Client: My target is the bacterial RNA-binding protein KhpA: MTEARNSDPASLVEYIARSLVRNPDDVQVLPVKSPASLILELRVNKDDIGMIIGKGGRIAKAVRVLLNAISVKKIILDDGREERYQKVLLEIVDEA

The starting antibody Fv is: VH: EVKLVESEGGLVQPGSSMKFSCTASGFFFDQYWMAWVRQVPGKGLEWVANIEGLSLYIDYLDSLKSRFIISRDNAKNILYLQMSSLKSEDTATYYCARSGSVGRGFYWGQGTTLTVSS VL: DIVMTQSQKFMSTSVGDRVSVTCKASQNINNFLAWYQQKPGQSPKALIYSASNRYSGVPDRFTGSGSGTDFTLTINNVQSEDLAYFCQQTYDFPFTFGGGTKLEIK

The predicted pose of the binder on its target:
């Protein structure tokens, strides 16, 4: 049995977000599934949204480019099975 | 305020080409998926295509994929729809829309009408 | 393609009534359902996303409910301008729409 690696897309986004924000304990990444896409809903403290997006959107753009480029577009389920996707997408949730 | 303004529509003959543009303002254009949706008179709404903010993903209605091209110019905040080999069944009001990737609804422009008729 | 069915094309009602507009998906779409209002001569306006979440500025007399295949838009205190409502699935391409439900105000 292969142990889960800290390389899945949700863990990657969480690691990056926690490294950029003032309130890392408020970072949440919720995977949302559709037939072809894994959507990573990122919630952060409202005061940190600017840090995640970056000036001119450059940080969010970079994360989206990385997610498009990764070779491992999957999530590991609780029973150890893998689900694979053609797309991994970032949605930054900025609603109060 | 979010504002989406489609270019002027027209009357064209079957077999012609047409390009619509949509000028966006009031939001960070390259952060959002954009879409085209059409409304055929007497029928319903039909999603045509969408494009990711940096053009990393593009999706089409399969029946239109060979004739329609969606694109965007993020420097000018303009969304495009290039239509070729037009048919009478392409007659519709075309809406520019701001969307999400999946699970979000659309913010709609005012629409522009294409008529394809001999 | 995922077929979205709004079984009632027309519904008779009066100002002040409570009405429910239904939408059925041909397969499970989780909560990936949006509701739109369209007035004559206007483009659609978004009311609800993710089955139950109102967009900013949408009155709380509009409520969305349901998941899976069966969805409902409930309109409390119907107004004279409440004319037509469409659902849309946003689960899988193509993002298909219901045929619409028109309210006939008495």
């Amino acid at each position: 049995m292969t142990e889960a690696r800290n390389s899945d897309p949700a863990s990657l986004v969480e690691y990056i977000a926690r490294s950029l924000v003032r309130n890392p304990d408020d970072v949440q990444v919720l995977p949302v599934k559709s037939p072809a896409s894994l959507i990573l809903e990122l919630r952060v403290n409202k005061d940190d949204i600017g840090m995640i997006i970056g000036k001119g959107g450059r940080i969010a753009k970079a994360v989206r480019v990385l997610l498009n480029a990764i070779s491992v577009k999957k999530i590991i389920l609780d029973d150890g099975r893998e689900e694979r996707y053609q797309k991994v997408l970032l949605e930054i949730v900025d609603e109060a | 305020e979010v504002k989406l303004v489609e270019s002027e529509g027209g009357l064209v003959q079957p077999g012609s080409s047409m390009k619509f543009s949509c000028t966006a303002s009031g939001f960070f254009f390259d952060q959002y998926w954009m879409a085209w949706v059409r409304q055929v008179p007497g029928k319903g709404l039909e999603w045509v295509a969408n494009i990711e903010g940096l053009s990393l993903y593009i999706d089409y209605l399969d029946s239109l994929k060979s004739r329609f091209i969606i694109s965007r110019d993020n420097a000018k905040n303009i969304l495009y729809l290039q239509m070729s080999s037009l048919k009478s069944e392409d007659t519709a009001t075309y809406y520019c829309a701001r969307s999400g990737s999946v699970g979000r609804g659309f913010y709609w422009g005012q629409g522009t009408t294409l008529t394809v008729s001999s | 393609d995922i077929v979205m069915t709004q079984s009632q094309k027309f519904m008779s009602t009066s100002v002040g009534d409570r009405v429910s507009v239904t939408c059925k998906a041909s397969q499970n779409i989780n909560n990936f359902l949006a509701w739109y209002q369209q007035k004559p001569g206007q483009s659609p306006k978004a009311l609800i996303y993710s089955a139950s979440n109102r967009y900013s500025g949408v009155p709380d007399r509009f409520t969305g409910s349901g998941s899976g295949t069966d969805f409902t838009l409930t309109i409390n205190n119907v107004q004279s301008e409440d004319l037509a409502y469409f659902c849309q699935q946003t689960y899988d391409f193509p993002f298909t729409f219901g045929g619409g439900t028109k309210l006939e105000i008495k």

How does it sit?

Consultant: All the structures and binding effects we discuss are computed predictions, not measurements. Numbering is sequential along each chain; binder residues carry VH or VL, and the rest are KhpA's.

On the target's helical surface, VH Asp30 forms a salt bridge with Lys61, VH Leu54 and VH Leu56 add packing, and VH Tyr57 hydrogen-bonds to Asn68. Along the strands, VH Trp33 covers Leu89 and VH Asp59 pairs with Lys87. VL lies around Val32, Ser34 and Pro35.

Client: The first candidate is VH p.Gln31Phe + VH p.Val102Pro + VL p.Tyr91Trp. VH Gln31 hydrogen-bonds to Arg64, VH Val102 touches Ile39, and VL Tyr91 rests against Ser34 and Pro35. What is the net effect?

Consultant: A predicted gain in binding, making this the running best. VH Phe31 lies across Ile53, Gly57, Ala60 and Arg64, with a backbone hydrogen bond to Arg64. VH Pro102 meets Leu89, VL Trp91 adds a backbone hydrogen bond to Ser34, and VL Phe93 and VL Phe95 reach Ala36. Burying more nonpolar surface probably helps, though no single edit can take the credit.

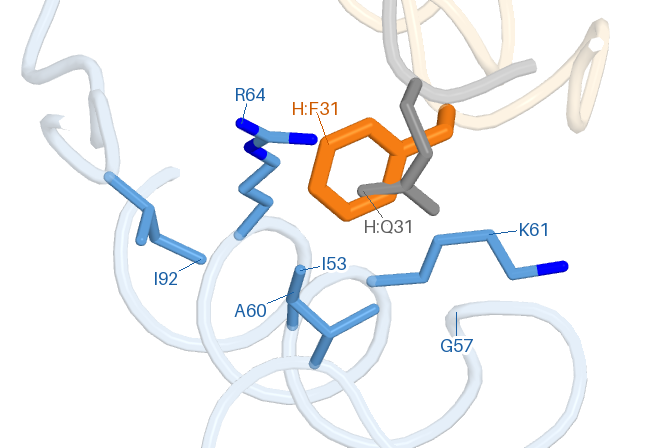
VH p.Gln31Phe beside Ile53, Ala60 and Arg64, with the old side chain gray, the new one orange and target residues blue. These views use one predicted model apiece and draw its polar contacts as dashes; the text follows the consensus of the predictions, so the two can differ.

Client: VL Asp92 touches Pro35. Would VL p.Asp92Glu make a stronger or weaker candidate?

Consultant: Much weaker, the prediction suggests, with no reliable bound arrangement. The charge is unchanged, so the extra length may fit poorly against this target loop.

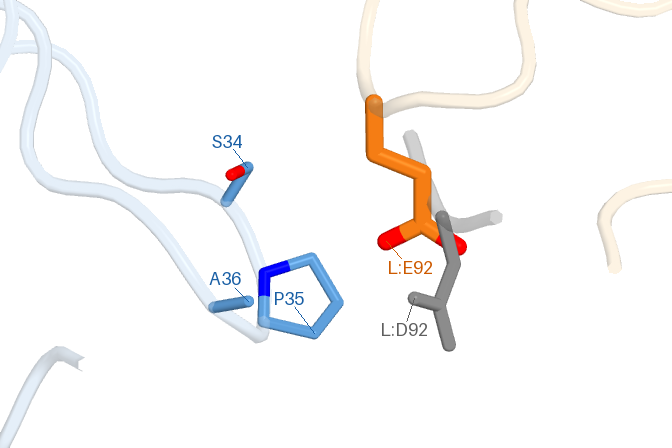
VL p.Asp92Glu beside Ser34, Pro35 and Ala36.

Client: Does VH p.Leu56Trp + VH p.Gly100His + VL p.Trp91Tyr damage the interface? VH Leu56 touches Val65 and Asn68, VH Gly100 has no consistent partner, and VL Trp91 holds Ser34 and Pro35.

Consultant: Yes, predicted binding suffers. VH Trp56 shifts to Asn68 and Ala69, VH His100 meets Glu91, and VL Tyr91 keeps the existing contacts. VH Tyr57 loses its hold on Asn68, perhaps crowded by the neighbouring tryptophan.

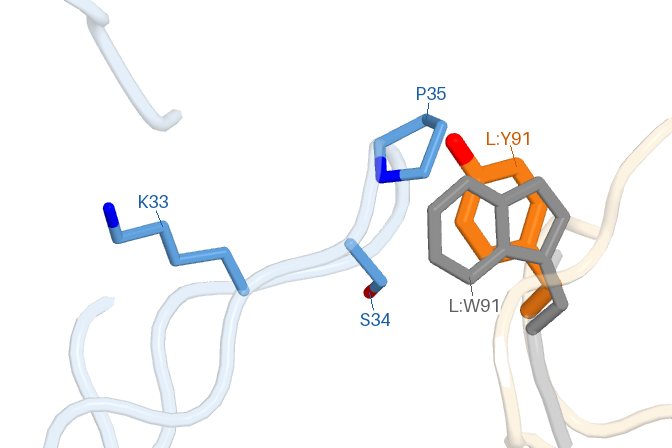
VL p.Trp91Tyr beside Lys33, Ser34 and Pro35.

Client: In which direction does VH p.Asp30Glu + VH p.Tyr57Asn push binding? VH Asp30 pairs with Lys61. VH Tyr57 lies against Asn68, Lys87 and Leu89, hydrogen-bonding to Asn68 and the Val88 backbone.

Consultant: Steeply downward in the prediction, and the complex becomes uncertain. Asparagine may be too short to bridge helix and strand as tyrosine does, but the longer acid could also contribute.

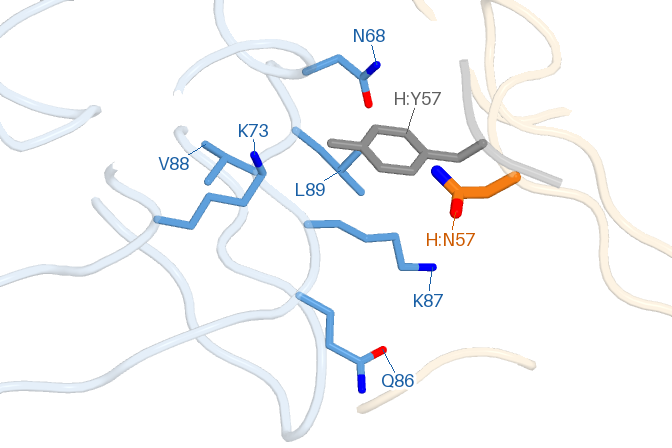
VH p.Tyr57Asn among Asn68, Lys87, Val88 and Leu89.

Client: VH p.Phe28Asp + VH p.Tyr57Ala replaces that same tyrosine and a ring touching Gly56. What is the net effect?

Consultant: A large computed loss, with no trustworthy contacts to inspect. Removing two aromatic rings plausibly strips away packing, though their effects cannot be separated.

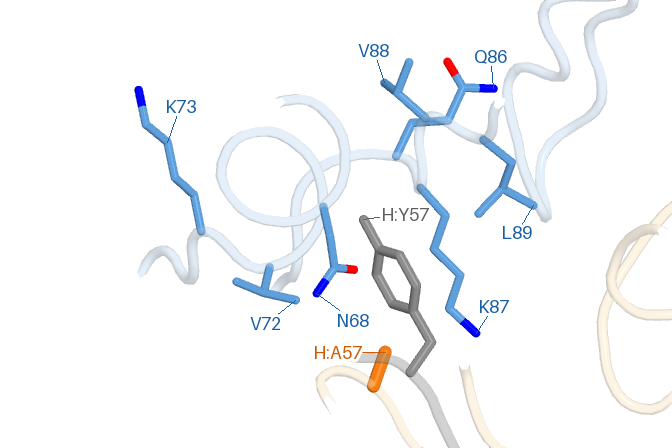
VH p.Tyr57Ala among Asn68, Lys87, Val88 and Leu89.

Client: Is VL p.Tyr49Pro + VL p.Phe95Leu stronger or weaker? VL Tyr49, in the framework, makes no lasting target contact, while VL Phe95 touches Ala36.

Consultant: Neither; predicted binding seems about equivalent, so the running best stays. Neither new residue engages KhpA consistently. Contacts with Ala36 and some with Ser34 disappear, while VL Phe32 gains Ile39 and VL Trp91 gains Lys33, possibly compensating.

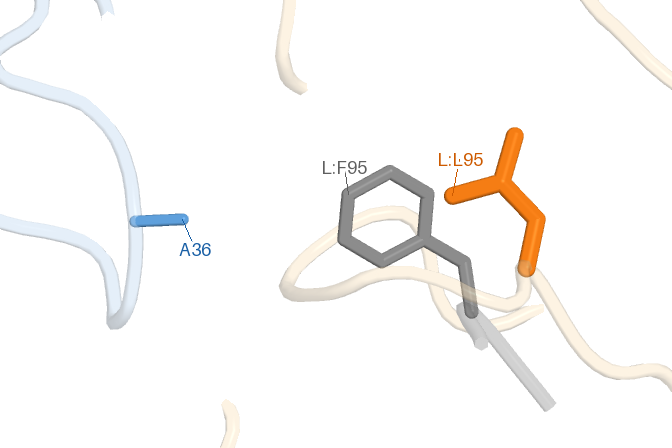
VL p.Phe95Leu near Ala36.

Client: Does VH p.Phe31Trp + VL p.Tyr49Asn + VL p.Trp91Leu harm the interface? VH Phe31 covers Ile53, Gly57, Ala60 and Arg64, VL Tyr49 lacks a steady partner, and VL Trp91 holds Ser34 and Pro35.

Consultant: Yes, binding is expected to suffer badly, and no dependable placement emerges. Tryptophan may overfill the helical patch, or leucine may cover too little around Pro35; a framework effect is also possible.

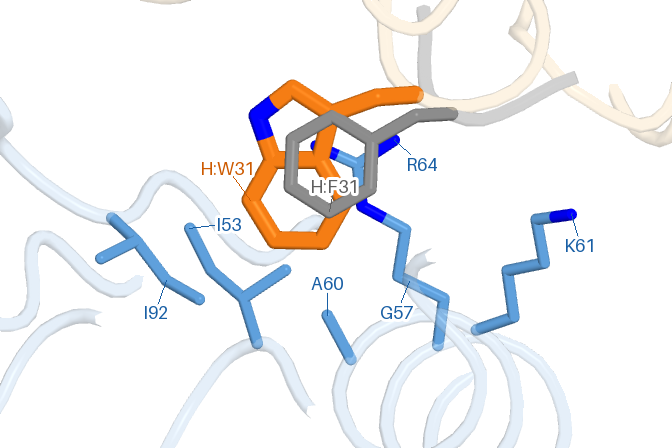
VH p.Phe31Trp beside Ile53, Gly57, Ala60 and Arg64.

Client: Which way does VH p.Tyr57Phe + VL p.Trp91Tyr + VL p.Phe93Tyr move binding? VH Tyr57 bonds to Asn68 and Val88, VL Trp91 bonds to Ser34, and VL Phe93 touches Ala36.

Consultant: Far downward, as modelled, leaving the contacts unresolved. Phenylalanine lacks tyrosine's hydrogen-bonding hydroxyl, which makes the VH edit a reasonable suspect, although the VL edits may share the blame.

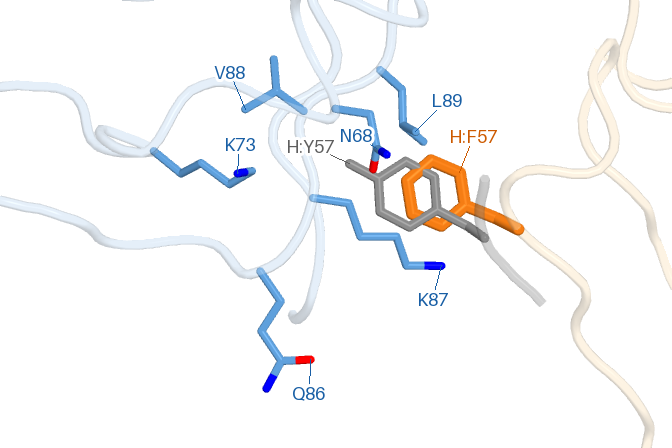
VH p.Tyr57Phe among Asn68, Lys87, Val88 and Leu89.

Client: VH Leu56 sits against Val65 and Asn68. What is the net effect of VH p.Leu56Phe alone?

Consultant: A loss in predicted binding. The ring keeps both partners, but VH Tyr57 loses its packing against Asn68, VH Trp33 leaves Lys87, and VL Trp91 trades its Ser34 hydrogen bond for contact with Lys33. As with tryptophan here, extra bulk seems to unsettle the surroundings.

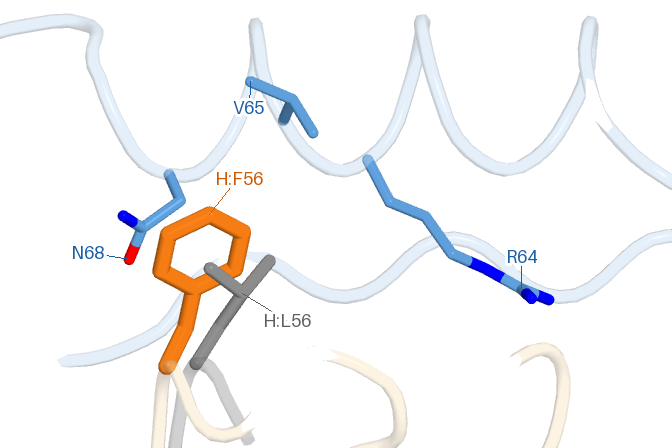
VH p.Leu56Phe beside Arg64, Val65 and Asn68.

Client: Would VH p.Phe28Leu + VH p.Ser101Pro be stronger or weaker? VH Phe28 touches Gly56, and VH Ser101 hydrogen-bonds to Glu91.

Consultant: Stronger, it seems from the prediction, and both edits join the running best. VH Leu28 keeps Gly56, and VH Pro101 rests against Glu91 without the hydrogen bond. VH Leu56 gains Arg64, while VL Phe93 and VL Phe95 release Ala36. Consecutive prolines may stiffen CDR-H3 in a useful shape, but the leucine could matter too.

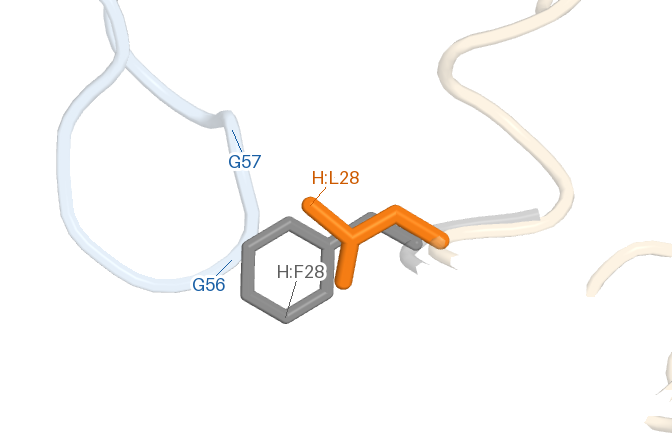
VH p.Phe28Leu beside Gly56 and Gly57.

Client: VH Glu52, in CDR-H2, only grazes Arg64. Does VH p.Glu52Trp damage the interface?

Consultant: Yes, predicted binding suffers severely, with no convincing complex. So slight a contact hardly explains that. The acid may complement Arg64's positive charge, or there may be no room for tryptophan.

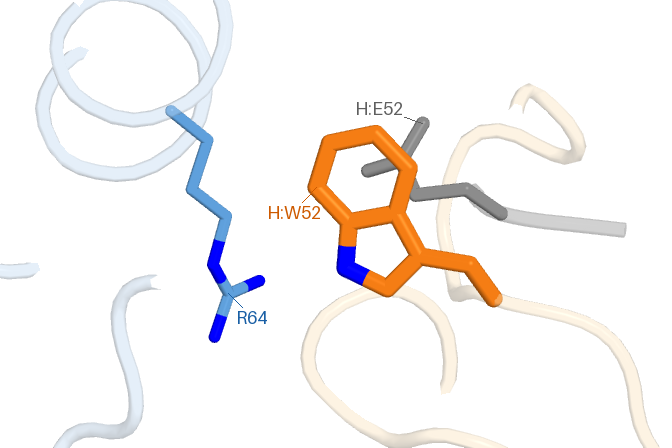
VH p.Glu52Trp near Arg64.

Client: Where does VH p.Leu56His + VL p.Trp91Leu push binding? VH Leu56 now touches Arg64, Val65 and Asn68, and VL Trp91 spans Lys33, Ser34 and Pro35.

Consultant: Sharply downward, by computation, and the binder's position is uncertain. A polar ring may suit Val65 poorly, and leucine offers less surface than tryptophan. Either could be responsible.

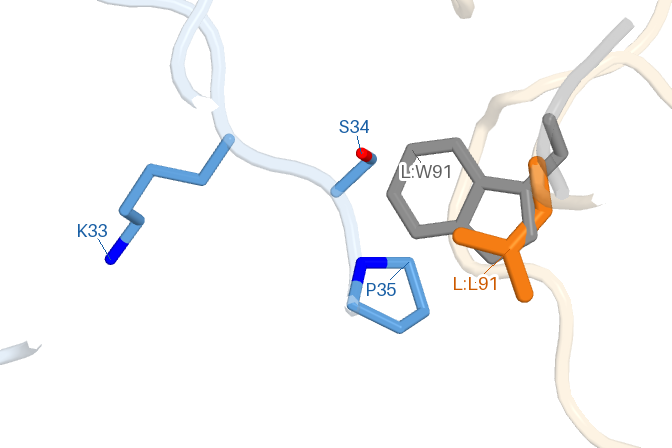
VL p.Trp91Leu beside Lys33, Ser34 and Pro35.

Client: What is the net effect of VH p.Phe31Leu + VH p.Leu54Tyr + VH p.Leu56Asp? The old residues cover, respectively, the patch around Ala60, Lys61, and the patch around Val65.

Consultant: A large predicted loss, without a settled structure to explain it. Three contacts on the helical surface change together, and a smaller side chain, a bulkier one or a charge beside Val65 could each spoil the fit.

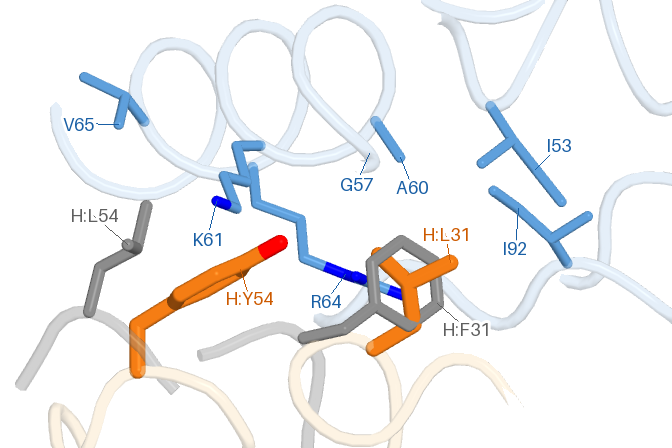
VH p.Phe31Leu + VH p.Leu54Tyr among Ile53, Ala60, Lys61, Arg64 and Val65.

Client: VL Phe93, in CDR-L3, now just brushes Lys87. Is VL p.Phe93Asp stronger or weaker?

Consultant: Stronger, as predicted, and it becomes the running best. VL Asp93 also only skims Lys87, so contacts do not explain the gain. A negative charge near lysine may serve better than an underused hydrophobic ring.

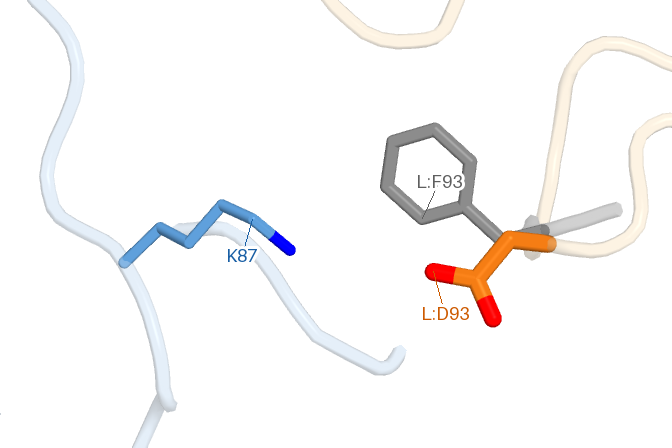
VL p.Phe93Asp near Lys87.

Client: Does VH p.Glu52Asp, shortening the acid that grazes Arg64, hurt the interface?

Consultant: Yes, modelled binding suffers. VH Asp52 has no stable target contact, and VH Leu56 loses Arg64. Taken with the tryptophan result, this suggests that glutamate's size and reach matter, and that charge alone is insufficient.

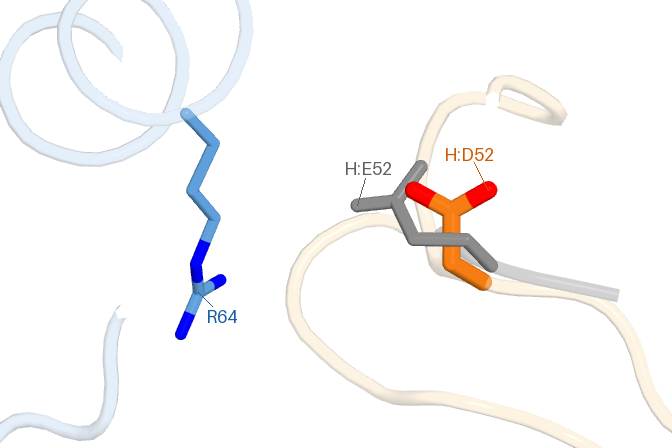
VH p.Glu52Asp near Arg64.

Client: Which design is best overall?

Consultant: The one carrying VH p.Phe28Leu + VH p.Gln31Phe + VH p.Ser101Pro + VH p.Val102Pro + VL p.Tyr91Trp + VL p.Phe93Asp. Its predicted binding is far better than the starting design's, and its interface is confidently modelled.

Its sequence is: VH: EVKLVESEGGLVQPGSSMKFSCTASGFLFDFYWMAWVRQVPGKGLEWVANIEGLSLYIDYLDSLKSRFIISRDNAKNILYLQMSSLKSEDTATYYCARSGPPGRGFYWGQGTTLTVSS VL: DIVMTQSQKFMSTSVGDRVSVTCKASQNINNFLAWYQQKPGQSPKALIYSASNRYSGVPDRFTGSGSGTDFTLTINNVQSEDLAYFCQQTWDDPFTFGGGTKLEIK

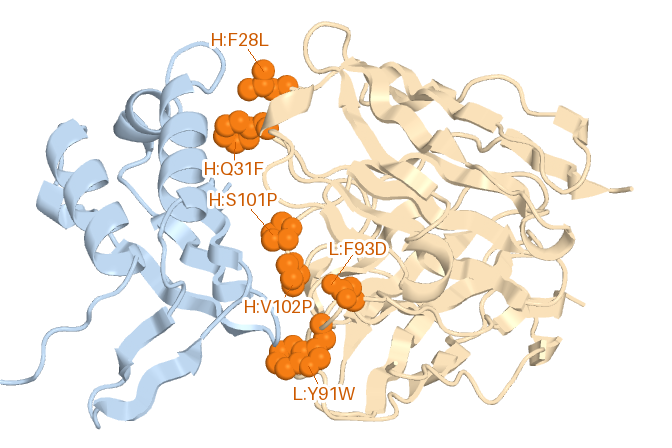
The whole final complex, with KhpA pale blue, the binder pale orange and side chains that differ from the start as orange spheres.

Client: So what does KhpA want from a binder?

Consultant: On the helical surface, the predictions favor well-fitted nonpolar side chains: VH Phe31 over Ile53 and Ala60, VH Leu54 against Lys61, and VH Leu56 against Val65. VH Tyr57 links helix to strand through packing and hydrogen bonds; every candidate replacing it fares far worse, though always alongside other edits.

Along the strands and adjoining loop, the favored design puts VH Trp33 over Lys87 and Leu89, compact VH Pro101 and VH Pro102 by Ile39, and broad VL Trp91 over Ser34 and Pro35. Acids face basic residues: VH Asp30 and VH Asp59 form salt bridges with Lys61 and Lys87, while VH Glu52 and VL Asp93 lie near Arg64 and Lys87.

The predictions argue against aromatic bulk at VH 56 and, less directly, polar residues there or leucine at VL 91. They also favor keeping each tested acid at its present length, most clearly glutamate at VH 52 and aspartate at VL 92.